User: What surface of small ribosomal subunit protein uS8 does this antibody Fv cover?

Target: MFITDPISDMIVRIKNANQRKFKTVLIPYSNKKAKILEILLNEGYISSFVTKGEGKDKTLEVALKYKGNQSAIIDFKRISKPGLRVYAAANNLSSVLSGYGTVIISTSKGVMTEKQARKENVGGEVLAYIW

Starting Fv: VH: QVQLVQSGAEVKKPGASVKVSCKGSGYSSTNYYMHWVRQAPGQRLEWIGEIDSSDGGTKYNQKFKGRVTLTVDISASTAYMELSSLRSEDTAVYYCARRDSKGGLPKEIWGQGTLVTVSS VL: DVVMTQSPLSLPVTPGEPASISCRSSQSLDNIFADILVNWYLQKPGQSPQLLIYGASTRFSGVPDRFSGSGSGTDFTLKISRVEAEDVGVYYCMQRSVSSLTFGQGTKVEIK

A model of the two together, with the target as the first chain:
Amino acid sequence: MFITDPISDMIVRIKNANQRKFKTVLIPYSNKKAKILEILLNEGYISSFVTKGEGKDKTLEVALKYKGNQSAIIDFKRISKPGLRVYAAANNLSSVLSGYGTVIISTSKGVMTEKQARKENVGGEVLAYIW
Amino acid sequence: QVQLVQSGAEVKKPGASVKVSCKGSGYSSTNYYMHWVRQAPGQRLEWIGEIDSSDGGTKYNQKFKGRVTLTVDISASTAYMELSSLRSEDTAVYYCARRDSKGGLPKEIWGQGTLVTVSS
Amino acid sequence: DVVMTQSPLSLPVTPGEPASISCRSSQSLDNIFADILVNWYLQKPGQSPQLLIYGASTRFSGVPDRFSGSGSGTDFTLKISRVEAEDVGVYYCMQRSVSSLTFGQGTKVEIK
Repeated sequence: MFITDPISDMIVRIKNANQRKFKTVLIPYSNKKAKILEILLNEGYISSFVTKGEGKDKTLEVALKYKGNQSAIIDFKRISKPGLRVYAAANNLSSVLSGYGTVIISTSKGVMTEKQARKENVGGEVLAYIW
Repeated sequence: QVQLVQSGAEVKKPGASVKVSCKGSGYSSTNYYMHWVRQAPGQRLEWIGEIDSSDGGTKYNQKFKGRVTLTVDISASTAYMELSSLRSEDTAVYYCARRDSKGGLPKEIWGQGTLVTVSS
Repeated sequence: DVVMTQSPLSLPVTPGEPASISCRSSQSLDNIFADILVNWYLQKPGQSPQLLIYGASTRFSGVPDRFSGSGSGTDFTLKISRVEAEDVGVYYCMQRSVSSLTFGQGTKVEIK
């Protein structure tokens, strides 16, 4: 099956699993998805993730995080899409998110948060916003 | 338990400066944003600015840029707002408000407020 | 700057009845990498503001479920399903955008 936006696919899978209060969700592997999940883990949105399988069966198993009835993920939005790419300088992004969530940016130095991008003084493609 | 305690009321003359402190207790994290908001008598809340505790980065309401300085002393768990060139219209209660988040579970808490009176 | 306009500015209510407060922003939320973040606050007489709703619709920890928020774009609403005596005070909406953080005028809710 051809997926036109793999990052949107990952976001939808995670959001659907959260809605149903699943413990885990499986996501087809990619390096970029793994880097995004590292950010989600470090920012406290998920409990863990592991890579399973090999080759084209390789997947990311994400352990979702809850406190009581509330998911650690309130919303997760795709920003830059095929057909409408969104780019930003690092200093513009930090002023929007001052304690209100995390922006995930693809830069020349890798996939990172808006805060890290500002510290590294790099801009990039705004992949997603999570809170 | 978890709280922000602000310095006491101040009476100042026009042209002076004031420095309000906001001390946190009961927190284990040092990564947060401190916002400063004021409320003149009978008026709406007005945002002054914010400071990122992790790198000292600030953003100010343009109305106050040039007159306000926000700082944080991490070792003392204390944030400061200094407002210079005071005018009578700066008479207000000044609040600090701390915001941080762990995933989708943000924490937000406000100080008790500090009355600053500017009169000749 | 984004201007937040509340309606009504004064809201006398009878205990047990519903209440609804609207907030309209001067700019539509269509920022392609960030939403306009909307919060609701209650300032009880003589107290600091307290957060009720963040992200337009998410209740803050410890806030009773009689409070609910909704809206998107330019129009946002706070609802209290059954007003109680402790709900009196001034309600503020707040927005956070790239260029500003601004509050509405406030809506004074009082029991009659």

Model: It covers a loop running from Ser95 to Tyr100, hydrophobic strand residues such as Ile74, Val126 and Trp131, and charged residues including Glu43, Lys67 and Lys115. All structures and binding effects here are inferred by computation, not observed. H: and L: mark the binder's heavy and light chains, and target residues have no prefix. Numbering is sequential along each chain.

User: With the starting Fv as the parent, what does L:Phe33Glu do?

Model: Predicted binding is about the same, so the parent stays. In CDR-L1, the phenylalanine rests against Ile79, Leu93 and Val126, whereas the glutamate lies against Lys77. L:Tyr54 also loses its contact with Trp131. Placing an acid near a lysine may offset the lost hydrophobic packing.

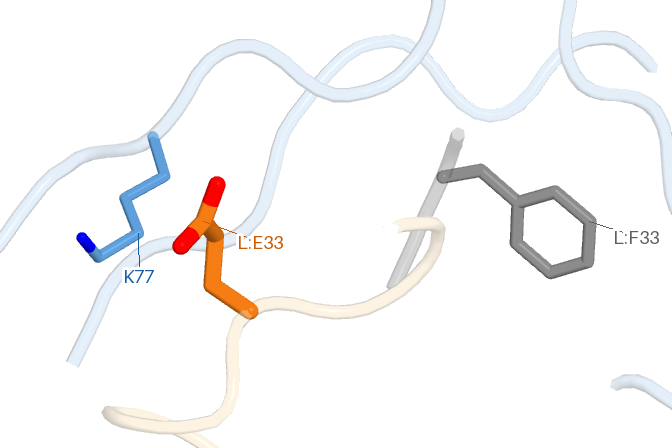
L:Phe33Glu near Lys77, with the parent laid onto the new pose, the old side chain gray, the new one orange and target residues blue. Throughout, dashed lines are the polar contacts of just the one model drawn; the description keeps to bonds found in a majority of the models.

User: What about H:Lys59Trp in CDR-H2?

Model: This candidate is predicted to bind far worse. The lysine hydrogen-bonds to Ser95, while the tryptophan bonds to Ser94 and leans on Arg118. The bond from L:Arg96 to the Ser95 backbone disappears too, suggesting that the bulky ring disturbs how both chains meet this loop.

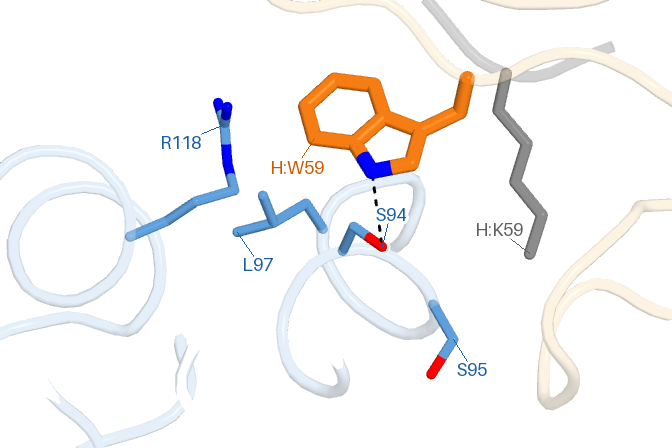
H:Lys59Trp with Ser94, Ser95, Leu97 and Arg118.

User: And H:Ser54Tyr/H:Arg99Tyr?

Model: The pair is predicted to bind far worse. In the parent, H:Ser54 hydrogen-bonds to Lys115, and H:Arg99 of CDR-H3 bonds to the Gly99 backbone while lying against Tyr100. The candidate cannot be placed reliably on the target. Rigid rings may fit these polar sites poorly, but neither mutation can be singled out.

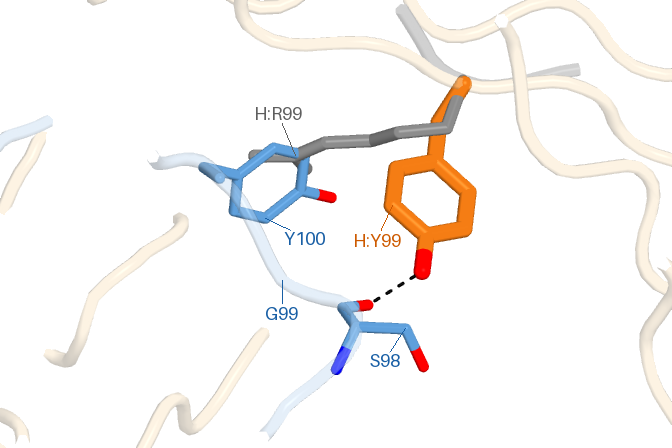
H:Arg99Tyr with Ser98, Gly99 and Tyr100.

User: How does H:Pro106Leu fare?

Model: It is predicted to bind about as well as the parent and is not kept. Neither side chain at this CDR-H3 position makes lasting contact with the target, and neighbouring H:Leu105 loses touch with Gln70 at little apparent cost.

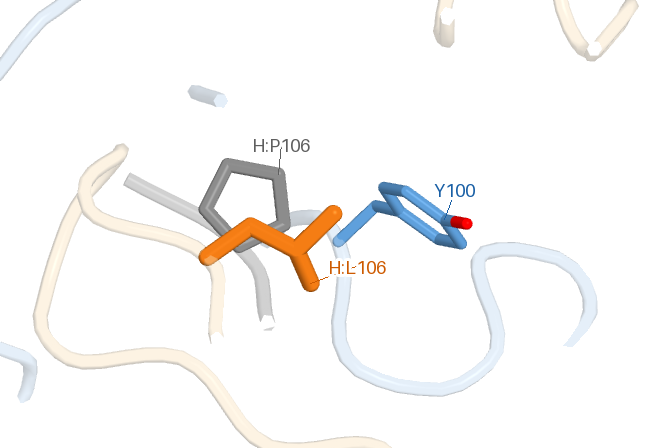
H:Pro106Leu with Tyr100.

User: What happens with L:Arg96His in CDR-L3?

Model: The Fv is predicted to bind worse. Arginine hydrogen-bonds to the Ser95 backbone, whereas histidine sits against Ser98 without that bond. The shorter side chain probably cannot reach the same backbone oxygen.

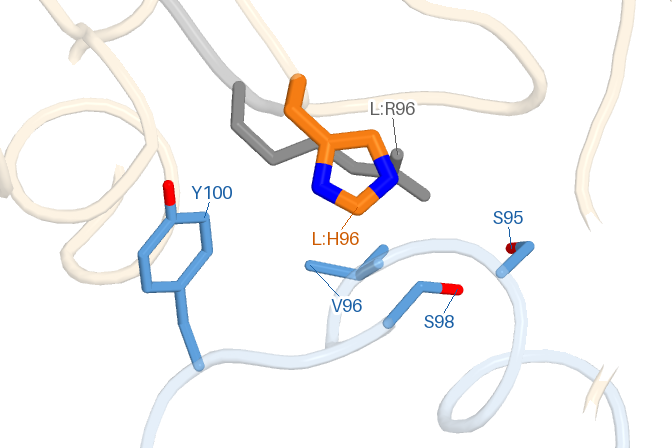
L:Arg96His with Ser95, Val96, Ser98 and Tyr100.

User: And L:Arg96Asp/L:Ser97Thr?

Model: This combination is predicted to bind far worse, and no dependable bound arrangement emerges. It removes the arginine that bonds to Ser95, while L:Ser97 has no persistent contact to lose. That casts suspicion on the aspartate, though this pair cannot separate the effects.

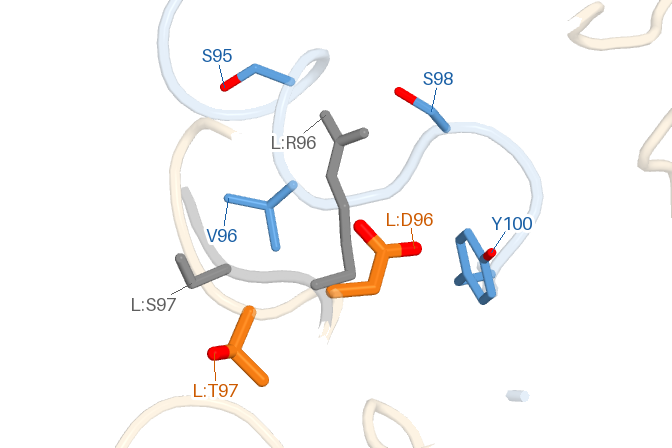
L:Arg96Asp/L:Ser97Thr laid onto the parent's pose, with Ser95, Val96, Ser98 and Tyr100.

User: What does L:Arg96Glu give?

Model: It gives a candidate predicted to bind far worse, with its position on the target unresolved. Glutamate is longer than aspartate, but its carboxylate cannot donate a hydrogen bond as arginine does. The loop's backbone oxygens may also repel it.

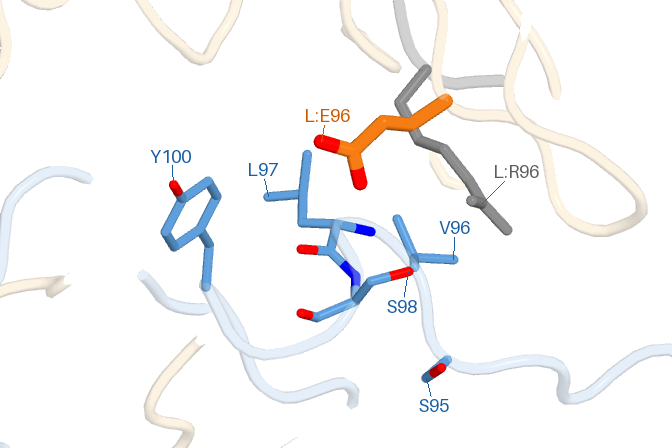
L:Arg96Glu with Ser95, Val96, Leu97, Ser98 and Tyr100.

User: How about H:Glu50Gln/H:Gly103Glu?

Model: Together they are predicted to bind worse. In CDR-H2, H:Glu50 hydrogen-bonds to Ser98, while the glutamine only grazes Ser95 and Val96. In CDR-H3, the backbone bond from H:Gly103 to Glu43 gives way to a salt bridge from the new glutamate to Lys67, and H:Lys102 pairs with Glu43. These charge pairs apparently fail to repay what is lost, though the responsible mutation is unclear.

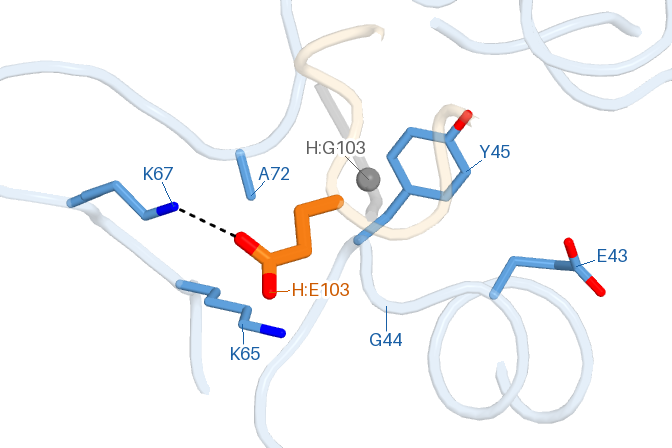
H:Gly103Glu with Glu43, Tyr45, Lys65, Lys67 and Ala72.

User: What follows from H:Gly56Asp/L:Arg96Asp?

Model: Predicted binding is far worse, with no trustworthy placement. H:Gly56 in CDR-H2 makes no regular target contact, although replacing a glycine can strain a loop. Any such effect is confounded with losing the arginine at Ser95.

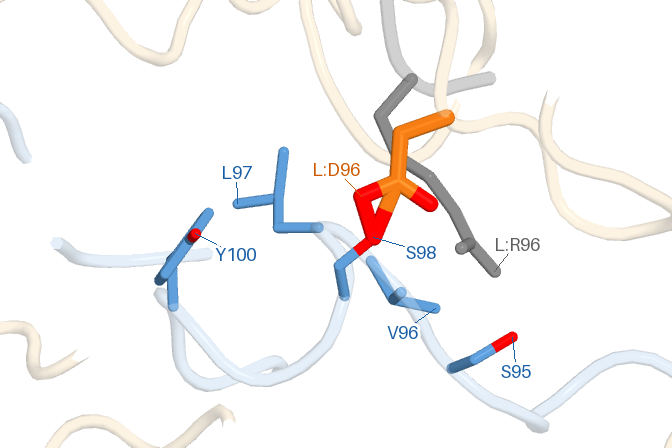
L:Arg96Asp with Ser95, Val96, Leu97, Ser98 and Tyr100.

User: And H:Gly103Trp/L:Phe33Leu?

Model: This candidate is predicted to bind far worse, and its contacts are too uncertain to read. Tryptophan may crowd the spot where glycine approaches the Glu43 backbone, while leucine offers less surface to Ile79, Leu93 and Val126. The tolerance for glutamate at L:33 points toward the tryptophan without proving it.

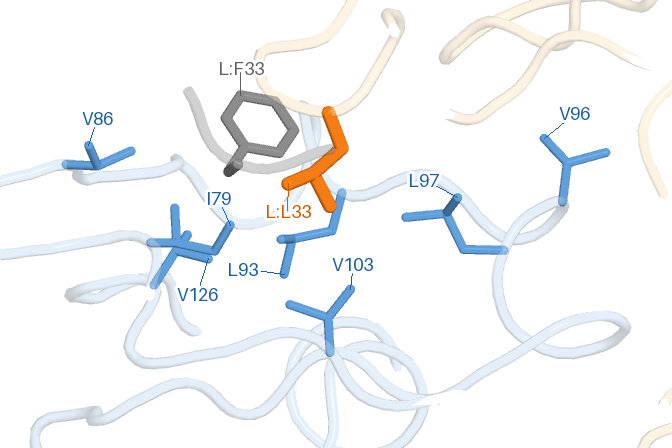
L:Phe33Leu with Ile79, Val86, Leu93 and Val126.

User: What does L:Arg96Asp do alone?

Model: Even alone, it is predicted to bind far worse, without a well-defined complex. A short acid presumably cannot replace arginine's bond to the Ser95 backbone. This mutation is enough to account for the earlier pairs containing it.

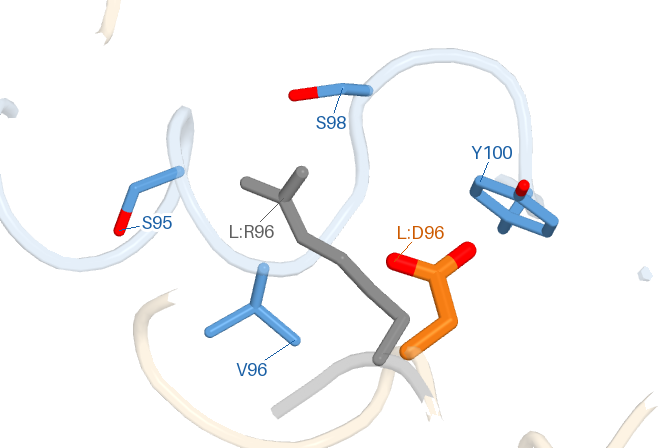
L:Arg96Asp laid onto the parent's pose, with Ser95, Val96, Ser98 and Tyr100.

User: And H:Ser54Ile/L:Arg96Asp?

Model: It too is predicted to bind far worse and has no reliable placement, so the parent remains the starting Fv. Isoleucine lacks the hydroxyl that bonds to Lys115, but the aspartate masks whatever that costs.

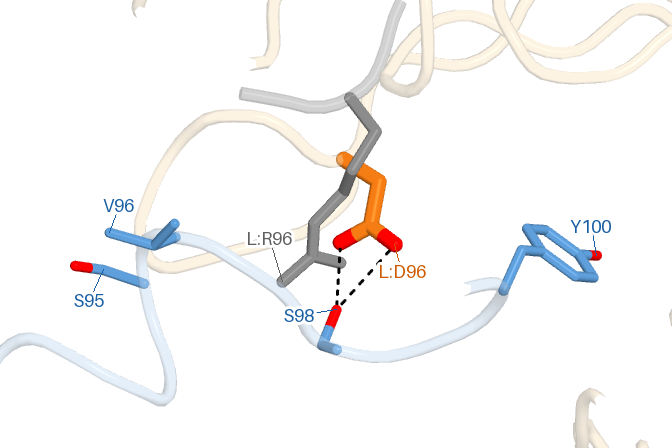
L:Arg96Asp with Ser95, Val96, Ser98 and Tyr100.

User: How does H:Pro106Ile/L:Asp35Pro compare?

Model: It is predicted to bind better and becomes the parent. In CDR-L1, the aspartate's salt bridge with Lys77 is exchanged for a proline ring nestled against Leu97, Tyr129 and Trp131. Nearby, L:Asn39 gains a hydrogen bond to Tyr100, and framework residue L:Tyr54 meets Ile74. H:Ile106 just brushes Gly99, from a position that previously had no lasting contact. Covering the hydrophobic patch is a plausible explanation, but neither mutation is tested alone.

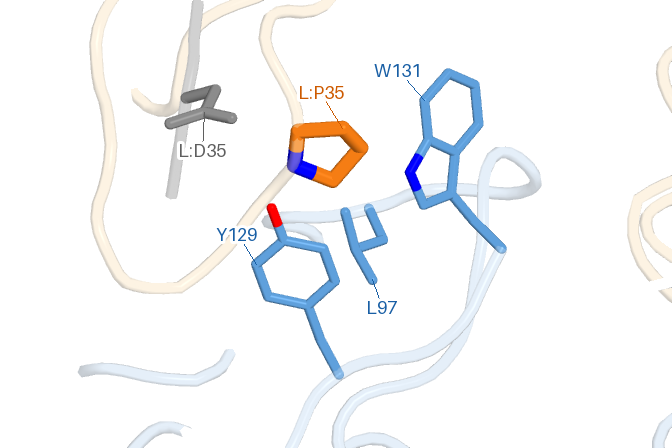
L:Asp35Pro with Leu97, Tyr129 and Trp131, the earlier binder laid onto the new pose.

User: What does L:Ser97Asn do on that parent?

Model: The candidate is predicted to bind better, and the mutation is carried forward. The serine has no stable contact and the asparagine only skims Val96, so direct contacts explain little. Elsewhere, H:Ser101 meets Tyr100, L:Phe33 meets Ile79 and L:Ala34 meets Val96, while H:Glu50 loses its bond to Ser98 and H:Leu105 leaves Gln70 and Ala72. The loops may be settling differently.

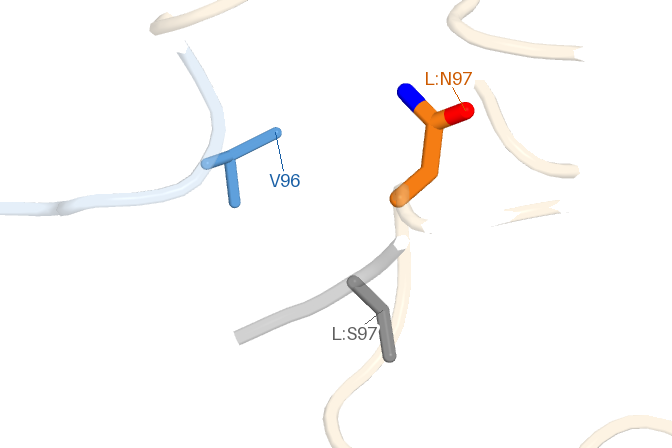
L:Ser97Asn with Val96.

User: What about H:Ser101Arg/H:Leu105Tyr in CDR-H3?

Model: This pair is predicted to bind better and is kept. Where the serine simply touches Tyr100, the arginine stretches along Gly99, Tyr100 and Gly101. It forms a salt bridge with Glu43 and hydrogen-bonds to Tyr45 and the backbones of Glu43 and Gly101.

The leucine touches only Lys67. Its replacement, tyrosine, lies against Lys67, Gln70, Ser71 and Ala72 and bonds to the backbones of Lys67, Gln70 and Ala72. Both new side chains combine reach with a polar tip, which likely suits loops with exposed backbone, though their separate contributions are unknown.

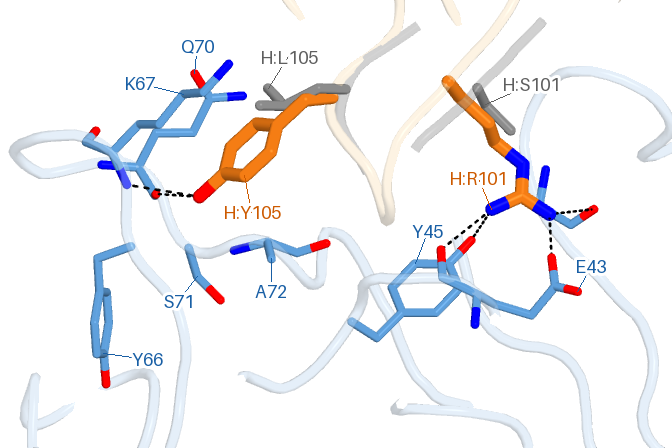
H:Ser101Arg/H:Leu105Tyr with Glu43, Tyr45, Lys67, Gln70, Ala72 and Gly101.

User: Which design is best overall?

Model: The Fv carrying H:Ser101Arg/H:Leu105Tyr/H:Pro106Ile/L:Asp35Pro/L:Ser97Asn is best. It is predicted to bind far better than the start, with a confidently modelled interface.

Its sequence: VH: QVQLVQSGAEVKKPGASVKVSCKGSGYSSTNYYMHWVRQAPGQRLEWIGEIDSSDGGTKYNQKFKGRVTLTVDISASTAYMELSSLRSEDTAVYYCARRDRKGGYIKEIWGQGTLVTVSS VL: DVVMTQSPLSLPVTPGEPASISCRSSQSLDNIFAPILVNWYLQKPGQSPQLLIYGASTRFSGVPDRFSGSGSGTDFTLKISRVEAEDVGVYYCMQRNVSSLTFGQGTKVEIK

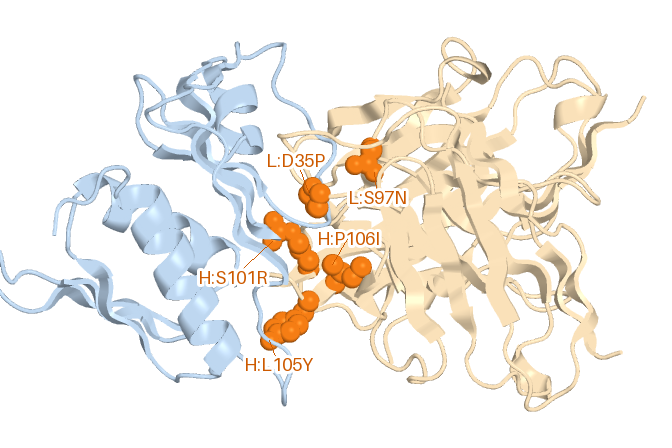
The whole final complex, with the target pale blue, the binder pale orange and side chains that differ from the start as orange spheres.

User: What does this target want from a binder?

Model: The predictions favor long hydrogen-bond donors that reach the backbone of its loops. The clearest case is L:Arg96 at Ser95, joined by H:Arg101 near Glu43 and H:Tyr105 along Lys67 to Ala72, which are supported as a pair. They also favor nonpolar L:Pro35 against Leu97, Tyr129 and Trp131, in company with H:Ile106, and asparagine at L:97 for less obvious reasons. Around these, H:Arg99, L:Leu37, L:Asn39 and L:Tyr54 surround Tyr100, while acidic H:Asp52 and polar H:Ser54 engage Lys115.

They argue against histidine and especially acids at L:96, and against tryptophan at H:59. On evidence from paired mutations only, they also discourage replacing H:Gly103 or putting tyrosines at H:54 and H:99. A new salt bridge does not guarantee better predicted binding, particularly when a backbone hydrogen bond is given up for it.